Scientist: How does a nanobody grip a surface that is both greasy and charged? This site, on a surface antigen domain-containing protein from Gallaecimonas, has strands mixing valine and leucine with arginine and lysine, beside a polar loop.

The target sequence is: MQPKTMTPQNQAICAQSLALTKALQRLASQGVQILAAETGNTRPVITVLRPGKKLACEAVSVSCRANGRLTNKKVARYGGCLVQWQEERA

The starting nanobody is: QVQLQESGGGLVQAGGSLRLSCAASERTFSYYSVGWFRQAPGREREFLAQINSGGTEEYYAESVKDRTTISRDNAKNTVYLEMNNLNADDTGIYFCAAGSDYFLIFPEDYDYWGQGTQVTVSS

A model of the two together, with the target as the first chain:
Amino acid sequence: MQPKTMTPQNQAICAQSLALTKALQRLASQGVQILAAETGNTRPVITVLRPGKKLACEAVSVSCRANGRLTNKKVARYGGCLVQWQEERA
Amino acid sequence: QVQLQESGGGLVQAGGSLRLSCAASERTFSYYSVGWFRQAPGREREFLAQINSGGTEEYYAESVKDRTTISRDNAKNTVYLEMNNLNADDTGIYFCAAGSDYFLIFPEDYDYWGQGTQVTVSS
């Protein structure tokens, strides 16, 4: 039985799930290898092994520091989601 | 509603450092991620750094990661930006912004913005 009056949190997660499903299907159809997918605070996050050329050109490089460790990643917008991957070494 | 106020701008010598503060009066500020942006004359706002609500994750634009530190003190309801080794390209208006998204935040993803503080780097 699904409650008729969803909480705001449940509504946000459900809305993210729809956007996530559409984005995952598009990425998979393009041959992109998907490593992980999750709902986030406001939008879903998809982790891929390697993006397509279009995503790679639109990506922003970001360094993340957590627990004293600095890691690098690329992030791009895609279909209401964030797509991220590890930055390739030169 | 969150009202943000930047401070600590002004004239800085090339090679010097800046320390900016972003303060809010609302206690709920500690539940927001905070980002710093800057806008040089004739350019779009540029992401510099973001810190999550708990202060456990910090994000930096690649171009400034080696000389920039973001931090927060939730007891003082304040977020700080330190940037070292300044040059003329660092001149601009620096803004803090608050939002609920912990990942890389484009300007349109932030809900609340400060008025900005001018930083001018002289040679």
């Amino acid at each position: 039985m699904q409650p008729k009056t969803m909480t705001p949190q449940n509504q946000a997660i459900c809305a993210q799930s729809l956007a996530l499903t559409k984005a995952l299907q598009r990425l998979a159809s393009q041959g992109v290898q998907i490593l992980a997918a999750e709902t986030g605070n406001t939008r879903p996050v998809i982790t891929v092994l390697r993006p397509g050329k279009k995503l790679a050109c639109e990506a922003v490089s970001v360094s993340c520091r957590a627990n004293g460790r600095l890691t690098n990643k690329k992030v791009a917008r895609y279909g209401g989601c964030l797509v991220q991957w590890q930055e390739e070494r030169a | 509603q969150v009202q943000l106020q930047e401070s600590g701008g002004g004239l800085v010598q090339a090679g010097g450092s800046l320390r900016l503060s972003c303060a809010a009066s609302e206690r709920t500020f500690s539940y927001y991620s905070v980002g710093w942006f800057r806008q040089a004359p004739g350019r779009e706002r540029e992401f510099l750094a973001q810190i999550n609500s708990g202060g456990t994750e910090e994000y930096y634009a690649e171009s400034v990661k080696d000389r920039t530190t973001i931090s927060r003190d939730n007891a003082k309801n304040t977020v700080y930006l330190e940037m070292n080794n300044l040059n003329a390209d660092d001149t601009g208006i620096y803004f803090c912004a608050a939002g609920s998204d912990y990942f890389l935040i484009f300007p349109e993803d932030y809900d609340y913005w400060g008025q900005g503080t001018q930083v001018t780097v002289s040679s």

Colleague: Every structure here, and every gain, loss or tie, is a computed estimate rather than a measurement. Numbering runs sequentially along each chain, with no antibody scheme. At the start, the binder's E58 and Y60 make backbone hydrogen bonds with the target's R65 and S63, while its CDR3 loop reaches the target's N41, R43, K73 and R77.

Scientist: The first candidate is Y102→T/F106→Q, in CDR3. The binder's Y102 rests against the target's N41, and F106 against R77. What happens?

Colleague: Predicted binding is reduced. T102 only grazes the target's E38, and Q106 hydrogen-bonds to R77. That bond may be poor compensation for losing aromatic surface, but the pair can't tell us which swap is responsible.

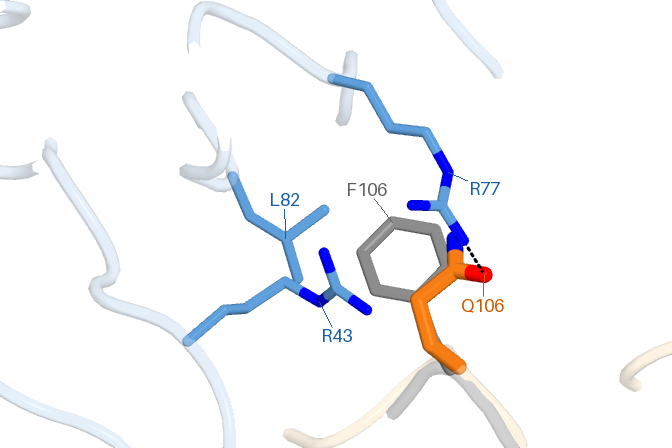
F106→Q near the target's R43, R77 and L82, with the old binder overlaid on the new pose, the old side chain gray, the new one orange and target residues blue. These views use one predicted model apiece and draw its polar contacts as dashes; the text follows the consensus of the predictions, so the two can differ.

Scientist: What about F106→Q alone, replacing the ring against the target's R77?

Colleague: It is expected to hurt. The placement of Q106 is too uncertain to read contacts from, so the idea that this position needs a ring is tentative.

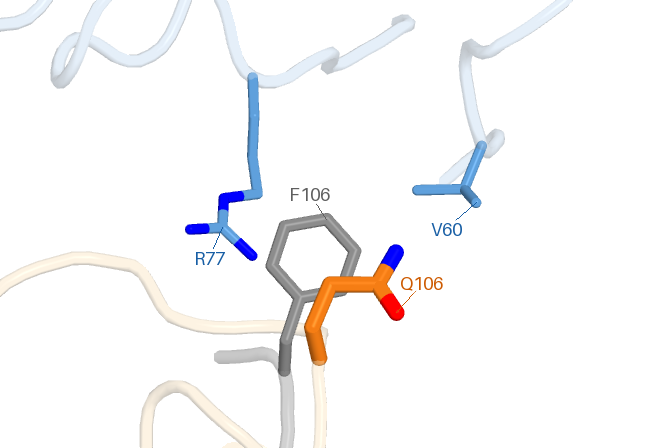
F106→Q with the target's V60 and R77.

Scientist: Next is S100→N/D109→K in CDR3. S100 brushes the target's N41 and T42, and D109 forms a salt bridge with its R43.

Colleague: The modelled interaction gets weaker. N100 gains packing and a backbone hydrogen bond with N41, but K109 puts a positive charge beside R43. Repulsion replacing attraction is the likely cost, though the swaps aren't separated.

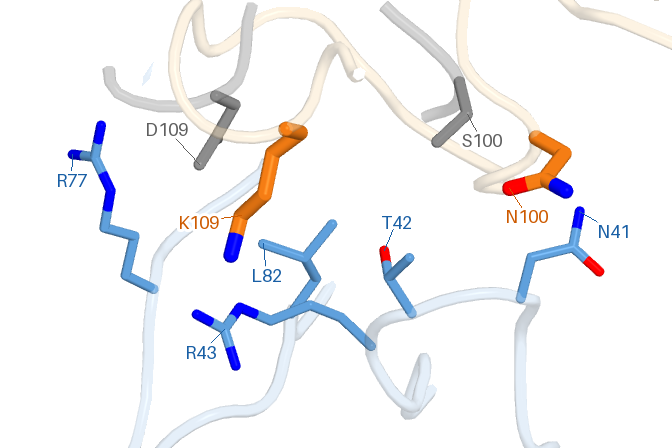
S100→N/D109→K with the target's N41, T42, R43, R77 and L82.

Scientist: And F103→Y, where the CDR3 phenylalanine leans on the target's K73?

Colleague: Predicted binding is essentially unchanged. Y103 lies against the target's V75 instead, and the binder's D101 picks up contacts with T42. The added hydroxyl seems to offer no net benefit, so the starting sequence remains the working design.

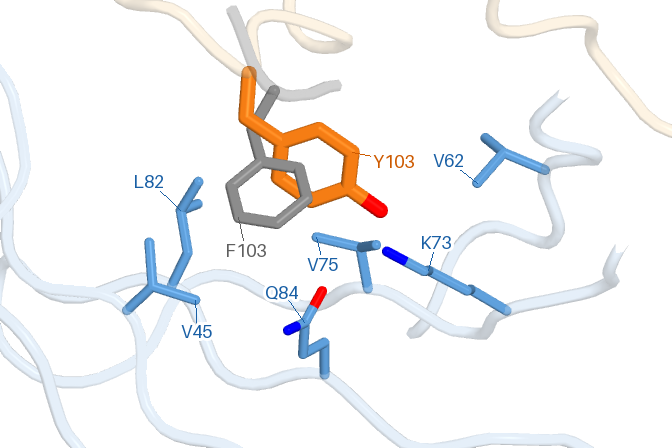
F103→Y with the target's V45, V62, K73, V75, L82 and Q84.

Scientist: Take F103→D/L104→G. F103 has that contact with K73, while its neighbour L104 has no lasting hold on the target.

Colleague: The prediction stays about level. D103 forms a salt bridge with K73, and G104 makes no steady contact either. An ion pair may offset the lost ring, but the pair of swaps isn't kept.

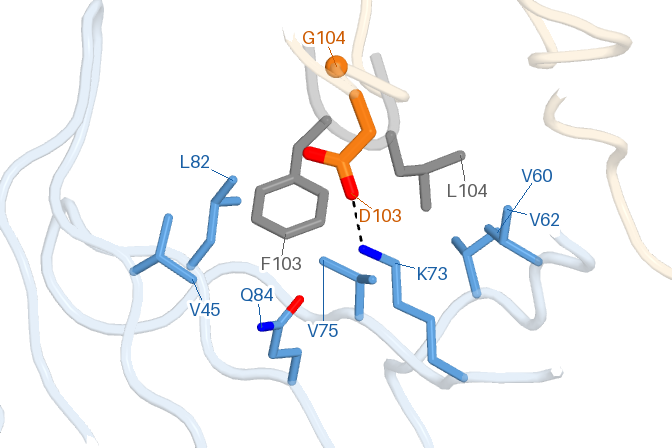
F103→D/L104→G with the target's V45, V60, V62, K73, V75, L82 and Q84.

Scientist: In CDR2, T56 skims the target's R65, A66 and N67. What does T56→S do?

Colleague: It makes little difference to predicted binding. Serine skims the same residues, suggesting that threonine's methyl group contributes little at this edge.

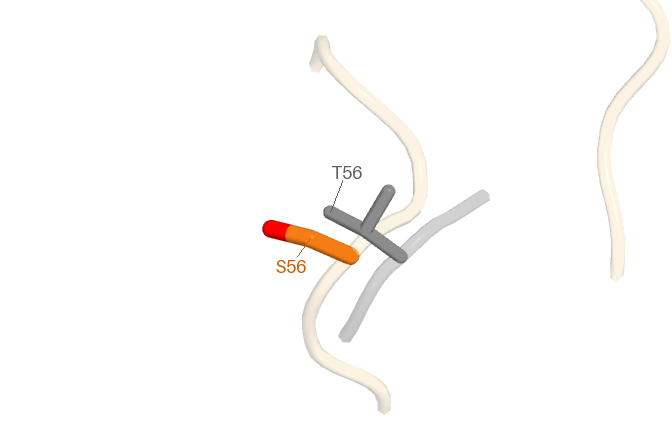
T56→S, with no target residue near enough to draw.

Scientist: How about Y102→D, replacing the ring that rests on the target's N41?

Colleague: That is predicted to boost binding, and it becomes the working design. D102 has no stable partner, but other contacts shift. The binder's F47 meets V62, its Y59 moves from V62 to K73, and its D101 hydrogen-bonds to N41's backbone, while its E108 loses the salt bridge to R77. The loop may settle better, or negative charge may suit this basic surface. No direct contact explains the gain.

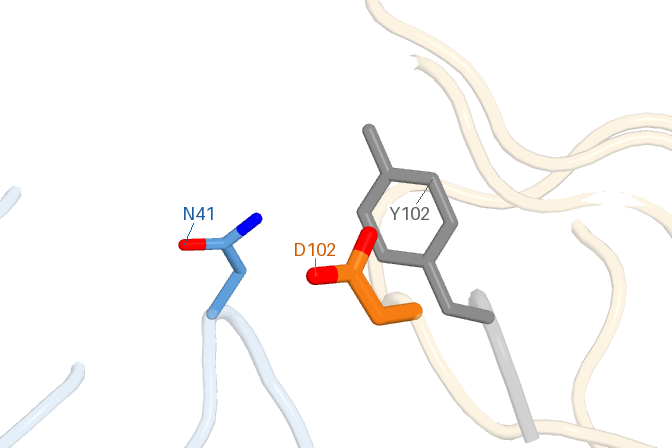
Y102→D with the target's N41.

Scientist: In this working design, F106 lies across the target's V60, V75, A76, R77 and L82. What of F106→Y?

Colleague: The modelled interaction holds roughly steady. Y106 keeps R77 and L82, and the binder's Y59 and F103 now touch V62. Either ring appears adequate, and phenylalanine stays.

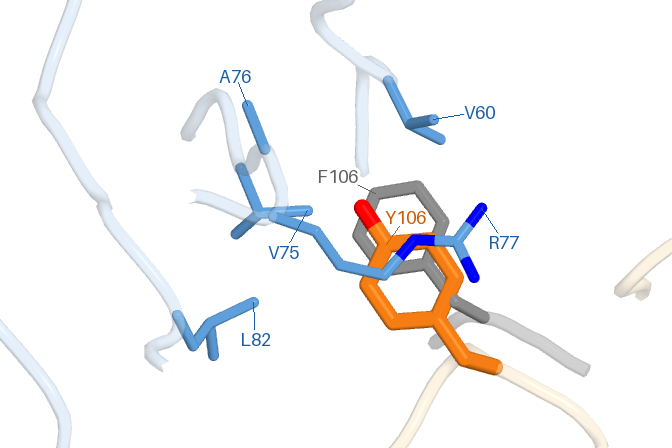
F106→Y with the target's V60, V75, A76, R77 and L82.

Scientist: Now comes F103→I/F106→Y. F103 currently contacts the target's V45, K73, V75, L82 and Q84, and F106 covers the patch from V60 to L82.

Colleague: Predicted binding is improved, and both swaps carry forward. I103 sits against L82 and makes a backbone hydrogen bond to R43, Y106 touches V60 and R77, and the binder's I105 settles onto V60 and V75. Since F106→Y alone is neutral, isoleucine probably matters, by itself or together with tyrosine. Its compact shape may let the loop fit more closely.

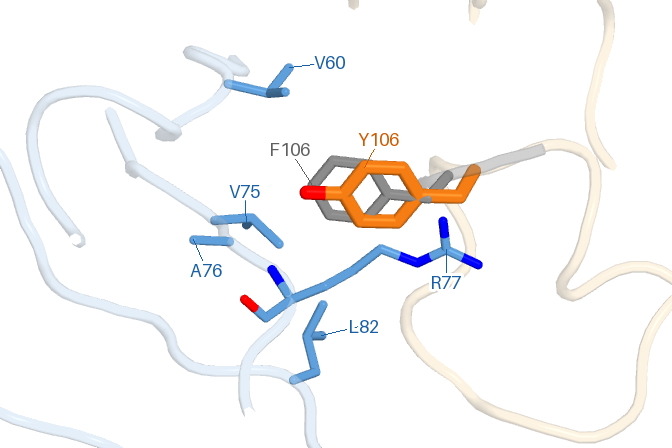
F106→Y, one swap of the pair, with the target's V60, V75, A76, R77 and L82.

Scientist: Back in CDR2, Y59 lies against the target's C64. How does Y59→W fare?

Colleague: The modelled interaction gets stronger, so W59 joins the working design. It spans the target's V62, C64 and K73, and the binder's E62 gains a backbone-to-backbone hydrogen bond with S61. The broader ring plausibly covers more nonpolar surface, including lysine's hydrocarbon stem.

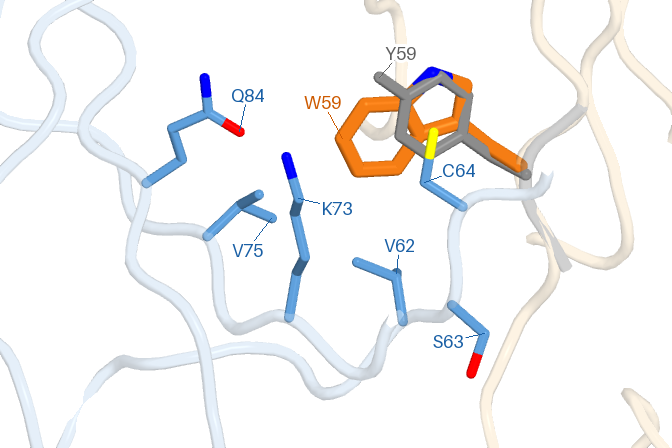
Y59→W with the target's V62, S63, C64, K73, V75 and Q84.

Scientist: Y106 now touches the target's V60, R77 and L82. What follows from Y106→N?

Colleague: This swap is predicted to diminish binding. N106 keeps only R77, and the binder's E62 loses its backbone bond with S61. As with glutamine, an amide seems a poor substitute for a ring that can reach the hydrophobic residues.

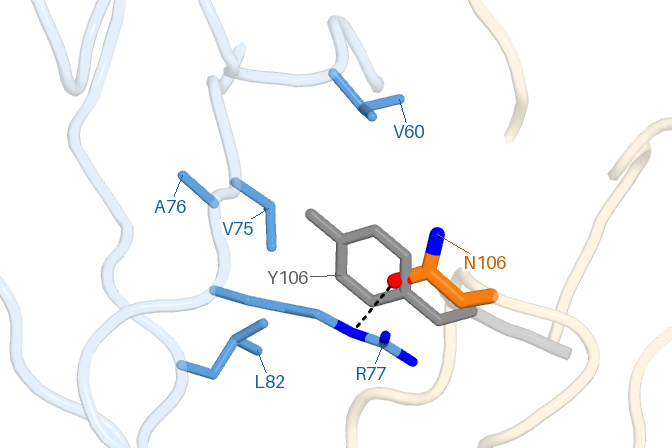
Y106→N with the target's V60, V75, A76, R77 and L82.

Scientist: And I103→K, where isoleucine nestles against the target's L82?

Colleague: Predicted binding is reduced. K103 hardly reaches V45 and L82, and the binder's Y106 lets go of V60 and L82. The earlier aspartate candidate is tolerated, so charge as such may not be the trouble. More likely, lysine gives up packing and brings positive charge to an already basic face.

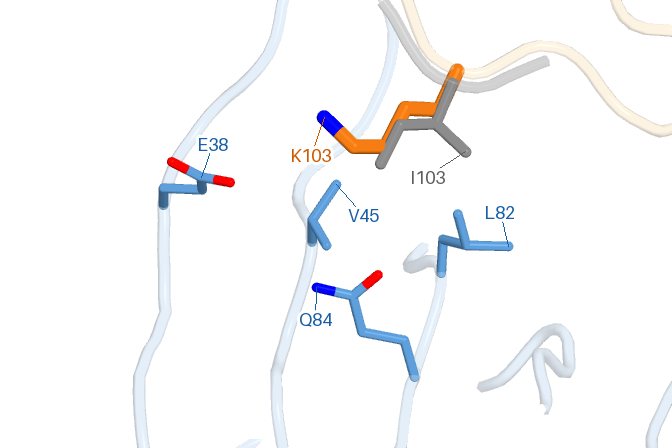
I103→K with the target's E38, V45, L82 and Q84.

Scientist: What about D109→S? The aspartate still forms its salt bridge with the target's R43.

Colleague: It is expected to hurt. S109 makes only glancing contact with R43, and new hydrogen bonds from the binder's S100 and D101 don't compensate. With no repulsion introduced, this suggests that the salt bridge itself is valuable.

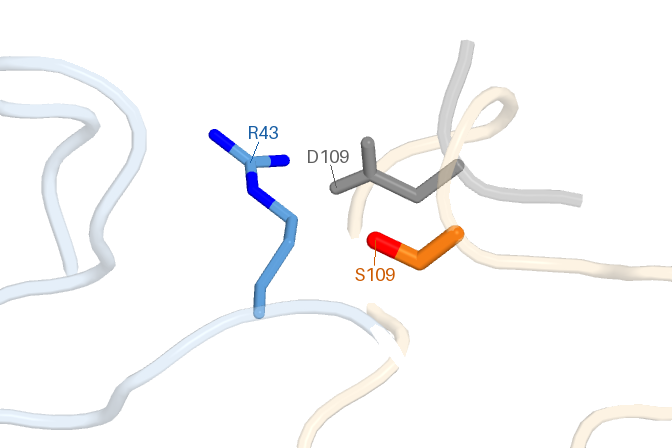
D109→S with the target's R43.

Scientist: S100 now has a backbone hydrogen bond with the target's N41. Does S100→Q change anything?

Colleague: Predicted binding hardly moves, and serine stays. Q100 keeps that bond, presumably because a main-chain interaction depends little on the side chain.

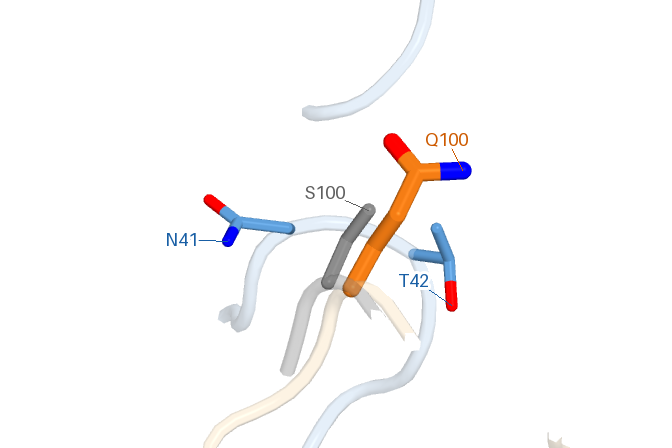
S100→Q with the target's N41 and T42.

Scientist: Next door is D101→Y. D101 tucks against the target's N41 and T42, hydrogen-bonding to their backbone and to T42's side chain.

Colleague: The modelled interaction gets much weaker. Y101 still touches both residues, but those hydrogen bonds vanish, as does the one from the binder's S100 to N41. A small carboxylate seems to anchor this polar loop in a way that a bulky ring cannot.

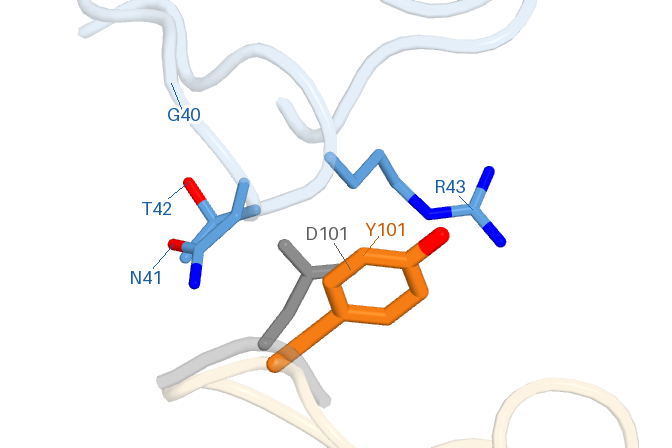
D101→Y with the target's G40, N41, T42 and R43.

Scientist: Consider E58→S/I105→T. In CDR2, E58 holds the target's R65 through backbone pairing, packing and a salt bridge. In CDR3, I105 covers the target's V62 and V75.

Colleague: Together they are predicted to diminish binding sharply. S58 retains only the backbone bond, T105 shifts to V60, and hydrogen bonds to the target's polar loop rearrange. Both the lost charge pair and the lost hydrophobic cover could matter, and their shares are unknown.

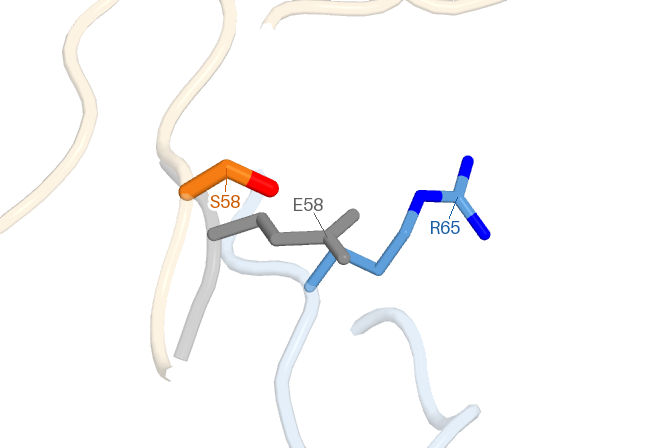
E58→S, one swap of the pair, with the target's R65.

Scientist: What about L104→V, at a CDR3 position with no persistent target contact?

Colleague: Predicted binding is about the same, and leucine stays. V104 finds no steady partner either, while the binder's I105 slides from V62 to V60. This side chain appears to contribute little directly.

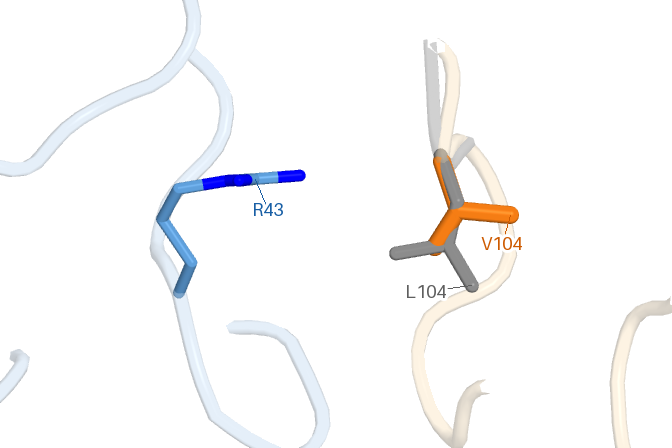
L104→V with the target's R43.

Scientist: Then there is E58→Y/Y106→A. E58 has its hold on the target's R65, and Y106 lies on V60, R77 and L82.

Colleague: Predicted binding is greatly reduced. Y58 keeps the backbone bond and packing with R65 but has no salt bridge, and A106 touches only R77. Losing the ring fits the earlier results at 106, though neither swap can be assigned the whole drop.

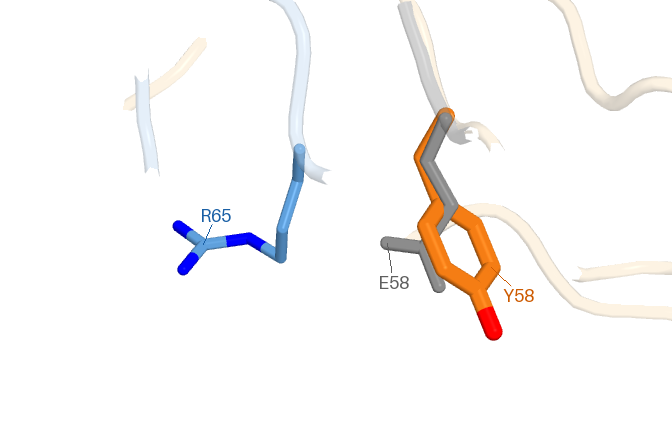
E58→Y, one swap of the pair, with the target's R65.

Scientist: Which design comes out best overall?

Colleague: The one carrying Y59→W/Y102→D/F103→I/F106→Y. Its predicted binding is far better than the start's, and its interface is modelled with confidence.

Its sequence is: QVQLQESGGGLVQAGGSLRLSCAASERTFSYYSVGWFRQAPGREREFLAQINSGGTEEWYAESVKDRTTISRDNAKNTVYLEMNNLNADDTGIYFCAAGSDDILIYPEDYDYWGQGTQVTVSS

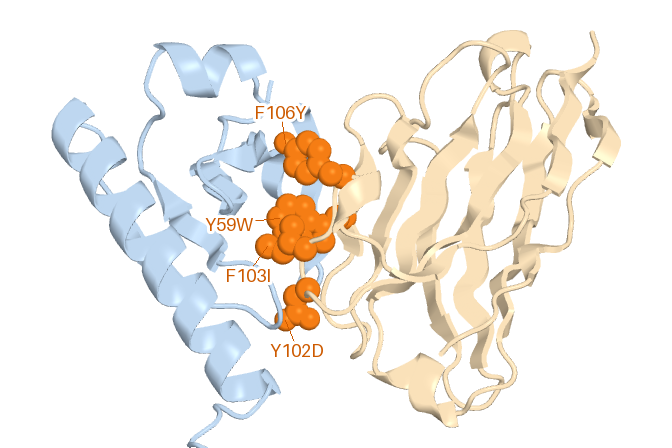
The whole final complex, with the target pale blue, the binder pale orange and side chains that differ from the start as orange spheres.

Scientist: So what does this target want from a binder?

Colleague: The predictions favor hydrophobic cover on the strands, with acidic residues around it. The binder's W59 spans the target's V62, C64 and K73, I103 meets L82, I105 covers V62 and V75, and an aromatic ring at 106 lies across V60, R77 and L82. The binder's E58, Y60 and E62 pair backbone to backbone with the target's R65, S63 and S61.

For the polar parts, they favor the binder's D101 against the target's N41 and T42, D109 against R43, and aspartate over tyrosine at 102. The binder's E58 and E108 also form salt bridges with R65 and R77, although E58 and I105 change only in paired swaps and E108 is untested. Binder positions 56, 100 and 104 tolerate modest changes. The predictions argue against lysine at 103, a bulky ring at 101, small or amide side chains at 106, and removing the acids that face the target's arginines.